# Shaping a nanobody against heme oxygenase

The surface this nanobody covers on an Alcaligenaceae heme oxygenase is mostly loop. One stretch presents valine, methionine and phenylalanine at the end of a helix, and a neighboring loop offers prolines, histidines and a tryptophan. Exposed backbone groups lie among these side chains, available for hydrogen bonds.

Target: MENFLNPPDTLRSVLRAHVWPLHQQLDQSPTLQALTQPDLDAPTYARALSNFHIAYQHIEPGLIALEQSIEQPVLPAYQPRLPHIRKEYVMFNNSDSDLAEPGAALPPMPAFLCPLSAYLGGRYVLEGASQGTPYVIRALRNHHPAWPLHPEGYWQTLLTQVPAWRQLCHLLDTPQHDRPVTLSELKHGATWVFESFIASLTPSTRH

Starting nanobody: QVQLQESGGGLVQAGGSLRLSCAASGNISRRDTMGWYRQAPGKEREFVAAINSGGITVYADSVKGRFTISRDNAKNTVYLQMNSLKPEDTAVYYCASVMTDYWGQGTQVTVSS

The two are predicted to dock like this:
């Protein structure tokens, strides 16, 4: 009944409101705020890339497993970020051998009852990151003209995901779906990815 | 006192080749990533190529396949081999240390048609 009589409450609008506090918490992290500051130095930048690598190492296997369990694709295939972070990192630490593995303090992937819903929630967070990427690239170029931005690196890879973000937003805005999307699992998938990033960007882990 | 000194610039005809050198002195670490940049009159400085201490390289799309960056850590020197030069390659070329942000004075490259 509510699906036809409540168009302002799209899945996207409800999801956005749900994750907004986590989005604010992530945006306020010292790691992300440092990326646009003129006093950013190379060790701090390399540490930020290492922390992103930790997050993606934790998230990507589970997200890809969810994607593979979905019989009919609903979005362009997820593009793994891990190899592109490595390409960015080696220009600031001379090898990727120092990249850390995820610790036990990161939130384990829940046992999702609806893989499609959890996948869309996770993709919302990951593809949403492409929206701030041009701003970070501009700041890095302006403040650090000597720093190479790898053409096949992390930031350029995120820029290629804008079409996937647009398709995801359109899907979440559409009032009718051929396949059921459960709001609770959509929220939970997005929350898991946000909390994984927040934990990875924290300078010290409590475990 | 740290200095980066470029050399090897000059006038060359289109299709020709030049090799730039960047000699580093002072406290510039052999472990630093080194880069080449260029600036044409009235344009912003642009990235050309970089090489880390382990020899991993990256190139701007506009020079990929034509330019080769290399380094000799024993001489603390970085090179840019520029082949198949085009008039659009005309610029002042700068060497820089990436992590420590030192810059050379630049060397002029002019490619005539």
């Amino acid at each position: 009944m509510e699906n036809f009589l409540n168009p302002p409450d799209t899945l996207r609008s409800v999801l956005r409101a749900h994750v907004w506090p986590l989005h604010q918490q992530l945006d306020q992290s010292p790691t992300l705020q440092a990326l646009t500051q003129p006093d950013l130095d190379a060790p701090t930048y390399a540490r930020a890339l290492s922390n992103f690598h930790i997050a993606y190492q934790h998230i990507e296997p589970g997200l890809i497993a969810l994607e593979q369990s979905i019989e009919q694709p609903v979005l362009p295939a997820y593009q793994p970020r891990l190899p592109h972070i490595r390409k960015e990192y080696v220009m600031f630490n001379n090898s990727d051998s120092d990249l850390a593995e995820p610790g036990a303090a990161l939130p384990p992937m829940p046992a999702f009852l609806c893989p499609l819903s959890a996948y869309l929630g996770g993709r919302y967070v990951l593809e949403g990151a492409s929206q701030g990427t041009p701003y970070v690239i501009r700041a890095l170029r302006n403040h650090h003209p000597a720093w190479p931005l790898h053409p096949e690196g992390y930031w350029q890879t995120l820029l290629t995901q804008v079409p996937a973000w647009r398709q995801l937003c359109h899907l979440l805005d559409t009032p009718q779906h051929d396949r059921p999307v459960t709001l609770s699992e959509l929220k939970h998938g997005a929350t898991w990815v946000f909390e994984s990033f927040i934990a990875s960007l924290t300078p010290s882990t409590r475990h | 006192q740290v200095q980066l000194q470029e050399s090897g610039g000059g006038l060359v005809q289109a299709g020709g080749s030049l090799r730039l050198s960047c000699a580093a002195s002072g406290n510039i670490s052999r472990r630093d990533t080194m880069g080449w940049y260029r600036q044409a009159p009235g344009k912003e400085r642009e990235f050309v190529a970089a090489i880390n201490s382990g020899g991993i390289t990256v190139y701007a799309d506009s020079v990929k396949g034509r330019f080769t960056i290399s380094r000799d850590n024993a001489k603390n020197t970085v090179y840019l081999q520029m082949n198949s030069l085009k008039p659009e390659d005309t610029a002042v070329y700068y060497c820089a240390s990436v992590m420590t942000d030192y810059w050379g004075q630049g060397t002029q490259v002019t490619v005539s048609s």

All structures and binding effects here are computed rather than measured, and may be mistaken. Residues are numbered sequentially along each chain, without an antibody numbering scheme. Each trial mutates the working design, meaning the best so far, and is compared with it. Mutations always belong to the binder.

## Trial 1: R31S

R31, in CDR1, hydrogen-bonds through its backbone to the target's N94. One would expect the R31S variant to bind about as tightly as the working design, which stays as it is. Serine keeps no steady contact with the target, suggesting that this hydrogen bond contributes little.

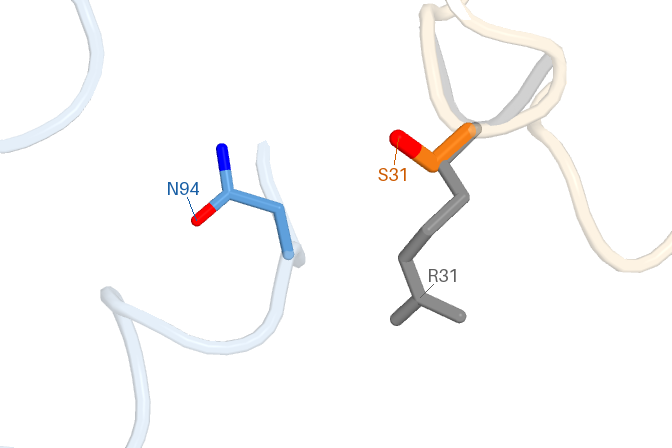
R31S beside target N94, with the old side chain gray, the new one orange and target residues blue. Each close-up shows one of several predicted models, with close polar atoms joined by dashes; some don't hold up in repeat predictions, and the text doesn't count them.

## Trial 2: R31T+Y59F+V98M

Besides position 31, this trial changes Y59 in CDR2, which grazes target P151, and V98 in CDR3. V98 packs against target F92, W147 and P148 and hydrogen-bonds to W147 through its backbone.

The change is predicted to hurt binding badly and is dropped. No reliable bound arrangement emerges, so the new contacts are unknown. Methionine may be too long for valine's niche, but the mutations cannot be judged separately.

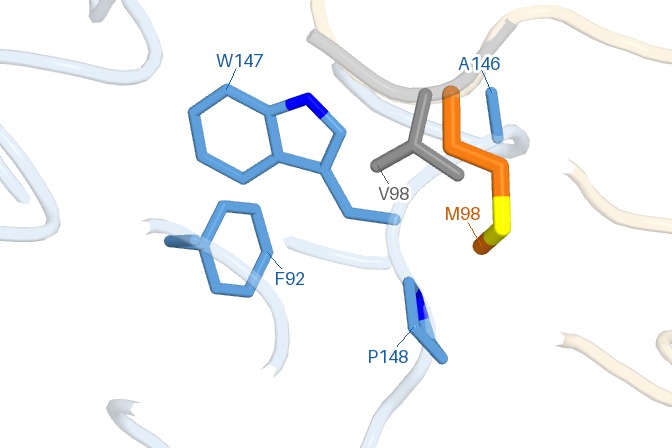
V98M, overlaid on the earlier design's pose, with target F92, A146, W147 and P148.

## Trial 3: N52D+S53P+Y59S

In CDR2, N52 hydrogen-bonds to the backbone of target V90 and lies against M91. S53 hydrogen-bonds to target N94 through both backbone and side chain, while Y59 brushes P151.

This form is predicted to grip the target far less tightly and is set aside. Its position on the target is uncertain. Aspartate lacks asparagine's side-chain hydrogen-bond donor and proline has no backbone NH, so either could disrupt the local bonding.

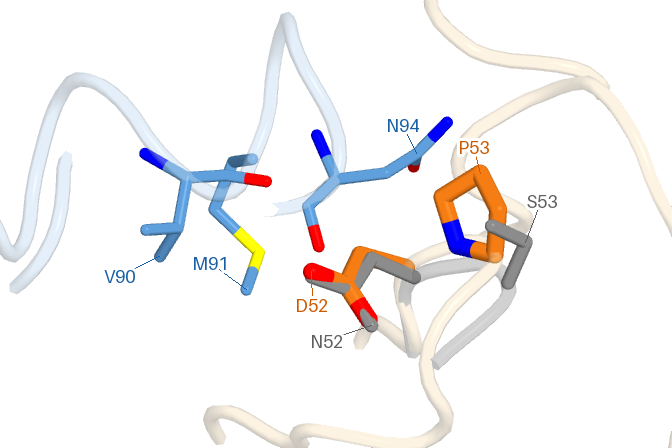
N52D and S53P, overlaid on the earlier design's pose, with target V90, M91 and N94.

## Trial 4: Y59V+V98F+M99Y

Y59 skims target P151, V98 nestles among F92, W147 and P148, and its CDR3 neighbor M99 rests on target A42 and F92. When Y59V+V98F+M99Y is introduced, predicted binding declines sharply, and the working design stands. The variant cannot be placed with confidence. Adjacent aromatic rings might overcrowd this patch, though no single mutation can be blamed.

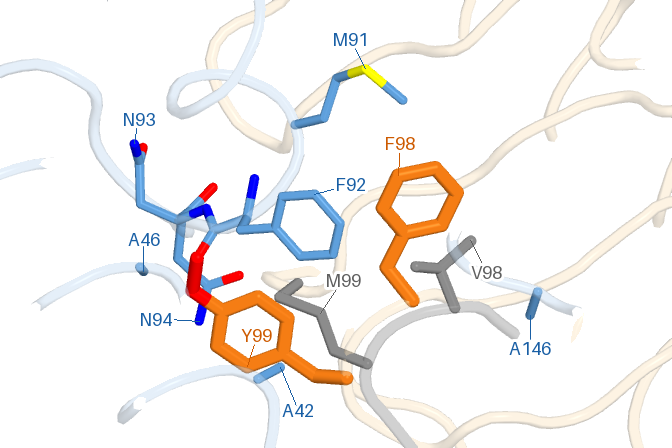
V98F and M99Y near target A42, M91, F92 and A146.

## Trial 5: V58N

V58, in CDR2, sits against target M91 and H150. Swapping in V58N is expected to leave a much weaker binder, so valine stays. There is no trustworthy pose to inspect, but a polar amide is probably a poor substitute for a hydrocarbon side chain covering methionine.

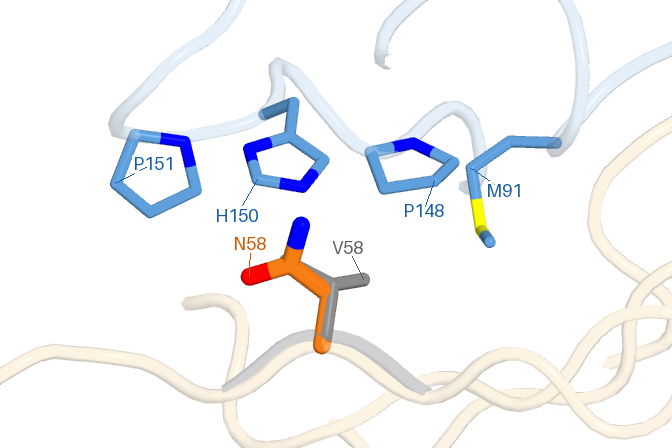
V58N, overlaid on the earlier design's pose, with target M91, P148, H150 and P151.

## Trial 6: T33S

T33, in CDR1, touches target M91 and hydrogen-bonds to its backbone. One would expect the T33S variant to bind more tightly, and it becomes the working design.

Serine preserves both interactions, while the binder's R31 loses its backbone hydrogen bond to N94. The contacts do not explain the gain. Perhaps removing a methyl group lets the hydroxyl settle more comfortably.

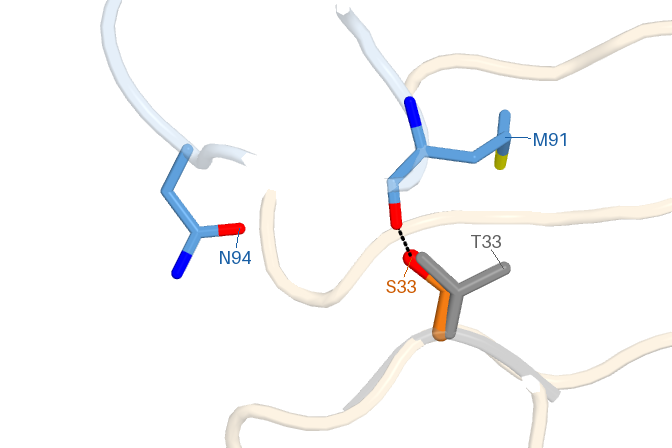
T33S beside target M91 and N94.

## Trial 7: V98I

V98 lies against target F92, W147 and P148, with a backbone hydrogen bond to W147. The V98I change is predicted to be roughly neutral for binding and is not adopted. Isoleucine retains these contacts, and the binder's D101 gains a hydrogen bond to target H144 without evident benefit. The niche apparently accepts a slightly larger branched hydrophobic residue.

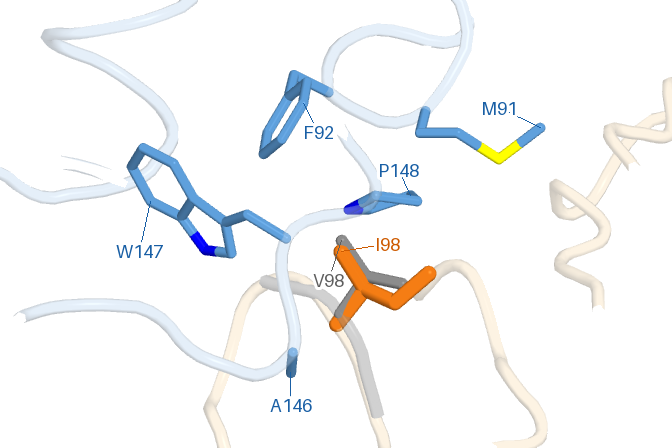
V98I among target M91, F92, W147 and P148.

## Trial 8: S53E

In the working design, S53 forms a hydrogen bond with target N94. The S53E form is predicted to grip the target about as tightly, so serine remains. Glutamate only brushes N94. As in trial 1, giving up a bond to this asparagine seems to cost little.

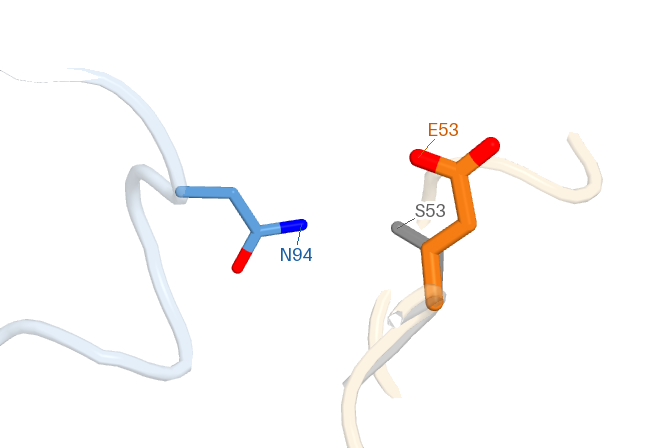
S53E beside target N94.

## Trial 9: R31K+V58F+D101K

R31 now just skims target N94, and V58 rests on M91 and H150. D101, in CDR3, has only glancing contact with the target stretch from H143 to A146. When these mutations are introduced, predicted binding improves greatly, and all three pass into the working design.

K31 makes no lasting contact. F58 spreads across target M91, P148, H150 and P151, while K101 hydrogen-bonds to H144 and the backbone of L40 and packs against H144 and W147. An aromatic face suits proline rings, and lysine can lay its carbon chain along aromatic residues while its tip donates hydrogen bonds. Both plausibly help, but this trial cannot divide the credit.

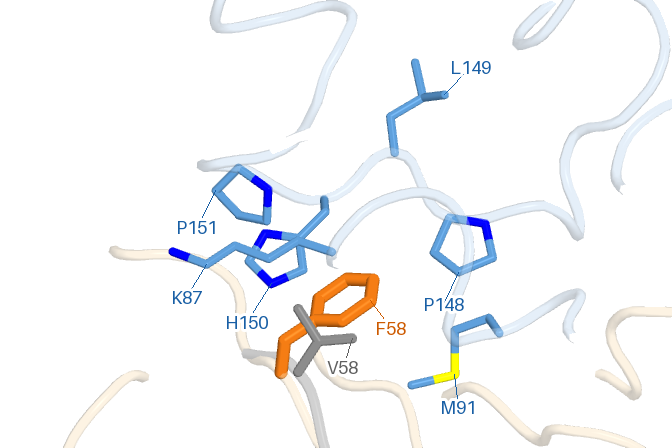
V58F with target M91, P148, H150 and P151.

## Trial 10: S33D+I51A+I56L

S33 touches target M91 and bonds to its backbone. In CDR2, I51 grazes M91 and I56 leans on V90. Swapping in S33D+I51A+I56L is expected to give a far weaker binder, and the variant is discarded. Its docking is unresolved. A carboxylate replacing the hydroxyl beside M91 is one suspect, although the other mutations could also disturb CDR2.

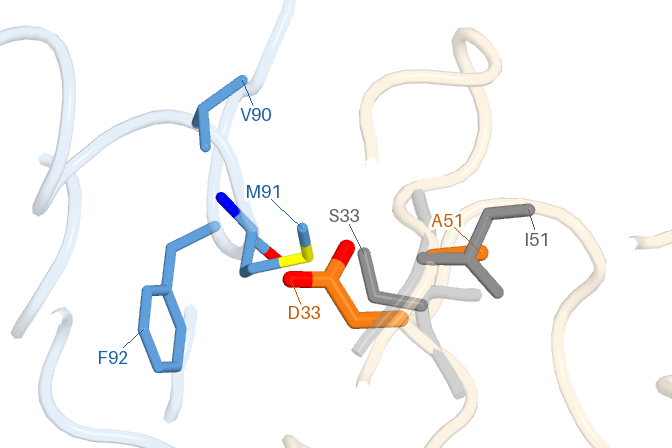
S33D and I51A, overlaid on the earlier design's pose, with target V90, M91 and F92.

## Trial 11: N52R

N52 hydrogen-bonds to the backbone of target V90 while touching M91. One would expect the N52R variant to bind much more weakly, so asparagine is kept. No dependable pose is found. Arginine can donate hydrogen bonds, but is probably too long for a site so close to the target's backbone.

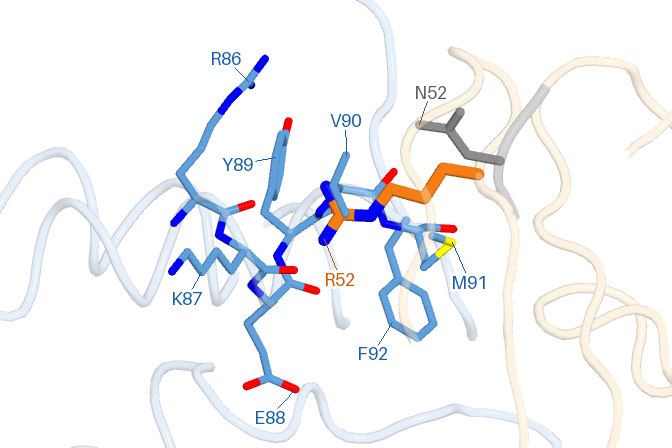
N52R, overlaid on the earlier design's pose, with target K87, V90, M91 and F92.

## Trial 12: N52R+Y59S+K101R

N52 sits at target V90 and M91, Y59 brushes P151, and K101 links L40, H144 and W147. The combined change is predicted to hurt binding severely and is rejected. Again the bound arrangement is uncertain. Since N52R alone suffices for a large predicted loss, little can be learned about the other two mutations.

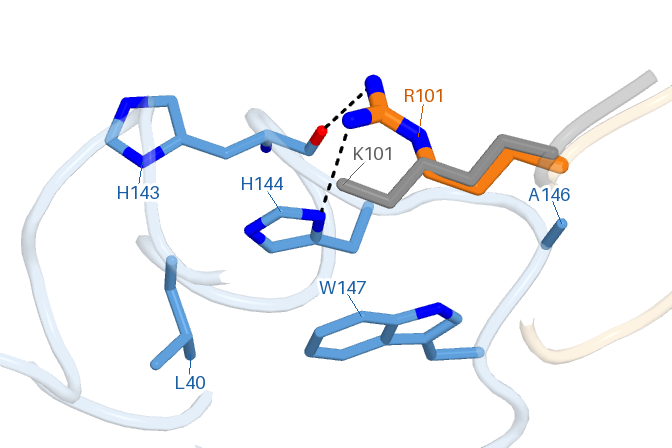
K101R near target L40, H144, A146 and W147.

## Trial 13: N52S+I56L+F58Y

N52 bonds to the backbone of target V90, I56 packs against that same valine, and F58 covers M91, P148, H150 and P151. This form is predicted to grip the target less tightly and is not carried forward.

L56 and Y58 keep the packing, and tyrosine adds a hydrogen bond to the backbone of P148. However, S52 touches M91 without bonding to V90, and the binder's framework residue K64 loses a salt bridge to target E152. These losses may outweigh the new bond, though their separate effects are unknown.

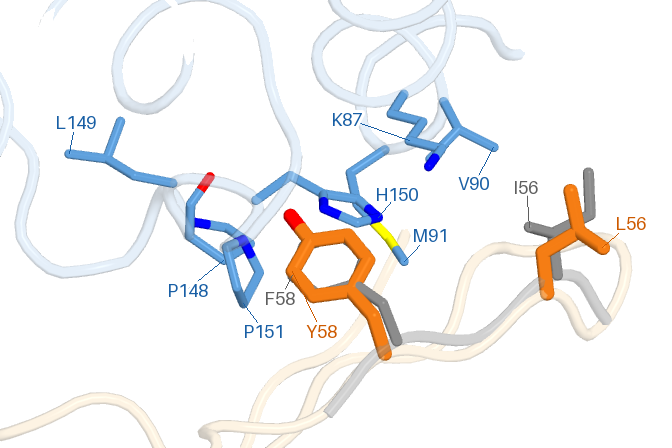
F58Y and I56L with target V90, M91, P148, H150 and P151.

## Trial 14: V98T

V98 fills the space by target F92, W147 and P148. When V98T is introduced, predicted binding falls steeply, so valine is retained.

Threonine keeps the F92 contact and the backbone hydrogen bond to W147, but no longer packs on W147 or P148. The binder's K101 also loses its H144 hydrogen bond and W147 packing. Threonine is shaped much like valine, and isoleucine is tolerated, so the likely problem is a hydroxyl in a nonpolar niche.

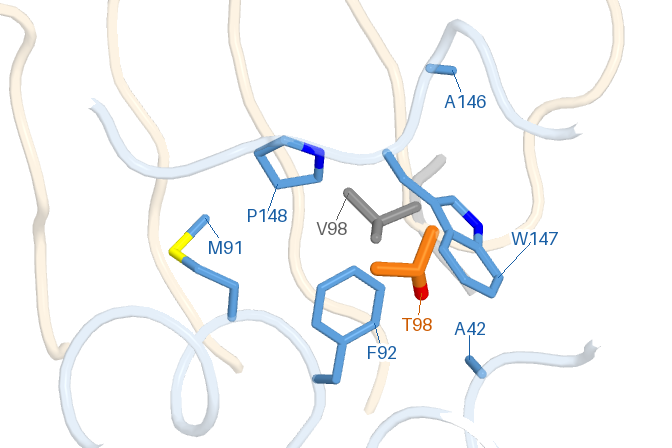
V98T among target F92, A146, W147 and P148.

## Trial 15: Y59R

Y59 makes only slight contact with target P151. Swapping in Y59R is expected to leave an about equally good binder, and the working design is unchanged. Arginine grazes P151 just as lightly. Tolerance of such different chemistry suggests a peripheral position, and points toward the accompanying mutations in earlier trials that altered Y59.

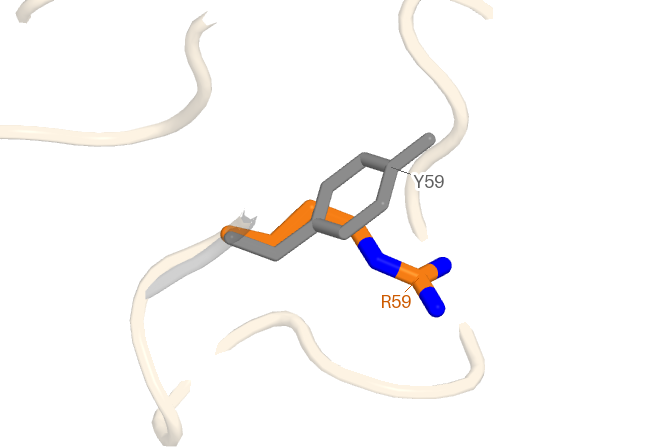
Y59R, with no target residue near enough to be drawn.

## Trial 16: K101L

K101 hydrogen-bonds to target H144 and the L40 backbone, and lies along H144 and W147. One would expect the K101L variant to bind far more weakly, so lysine stays. Leucine merely skims H144, A146 and W147. Lysine's reach and polar tip both appear useful here, which supports a role for D101K in trial 9.

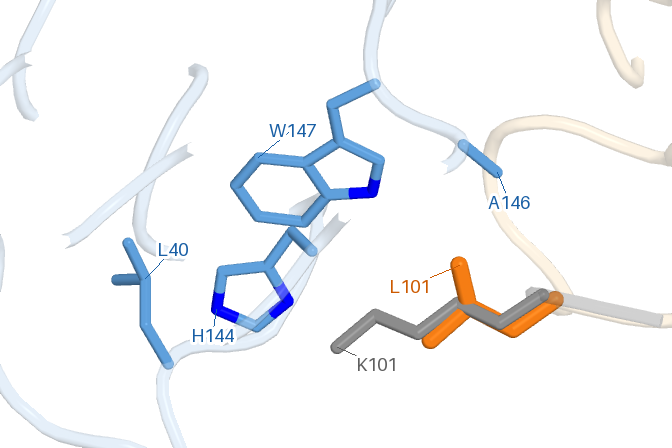
K101L with target L40, H144, A146 and W147.

## Trial 17: A96I

A96, at the base of CDR3, lightly touches target A146. The A96I change is predicted to hurt binding greatly and is left out. No convincing pose results. A bulky side chain might crowd the target loop or distort CDR3, so light contact need not mean spare room.

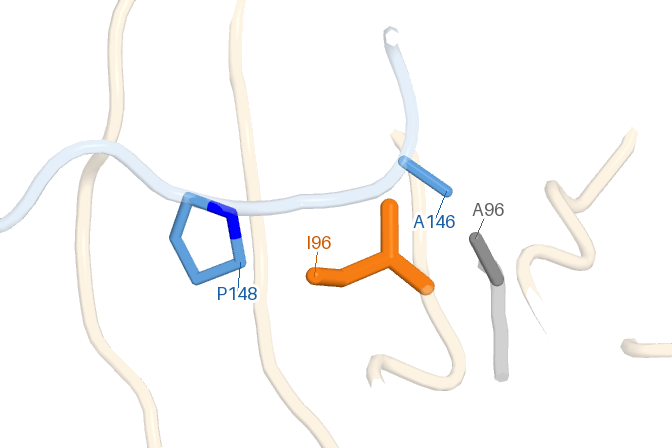
A96I near target A146 and P148.

## Trial 18: I51S+T57S+F58S

I51 and T57, both in CDR2, brush target M91, while F58 spans M91, P148, H150 and P151. The I51S+T57S+F58S form is predicted to grip the target much less tightly and is not kept.

S51 and S57 still graze M91, but S58 packs only against H150. The binder's A50 and N52 also lose their packing on M91. Removing the aromatic ring is the likeliest cause, though it is not tested alone.

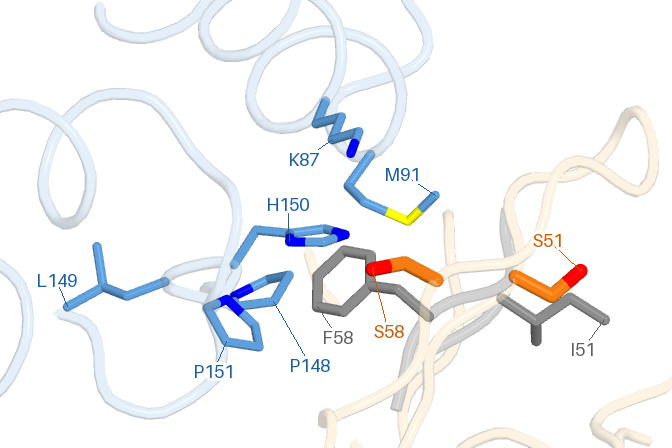
F58S and I51S with target M91, P148, H150 and P151.

## What this target wants

The best design overall comes from trial 9. It carries R31K+T33S+V58F+D101K and is predicted to bind far more strongly than the starting nanobody, with a confidently modelled interface.

Final nanobody: QVQLQESGGGLVQAGGSLRLSCAASGNISRKDSMGWYRQAPGKEREFVAAINSGGITFYADSVKGRFTISRDNAKNTVYLQMNSLKPEDTAVYYCASVMTKYWGQGTQVTVSS

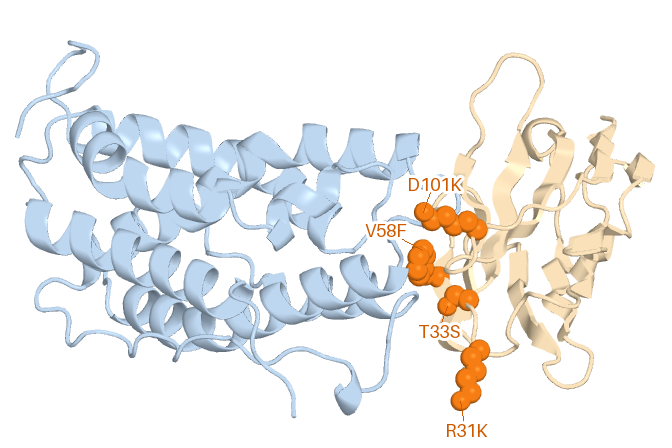
The whole final complex, with the target pale blue, the binder pale orange and side chains that differ from the start as orange spheres.

The predictions favor nonpolar cover over target M91, F92, W147 and P148. Binder position 98 suits valine or isoleucine, and the best design has phenylalanine at 58, reaching from M91 to P151. Around these, the binder's F47 and A50 meet P148, I56 meets V90, M99 meets A42, and W103 rests on P145 and A146. Framework Y37 bonds to the A146 backbone and K64 pairs with E152, though none of these supporting residues is tested alone.

The favored polar residues have the length to fit their partners: serine at 33 for the M91 backbone, asparagine at 52 for the V90 backbone, and lysine at 101 for H144 and the L40 backbone. Positions 31, 53 and 59 tolerate the single substitutions tried, and bonds to target N94 appear dispensable.

The predictions argue against small polar side chains at 58 and 98, extra bulk at 52 and 96, and leucine in place of the lysine at 101.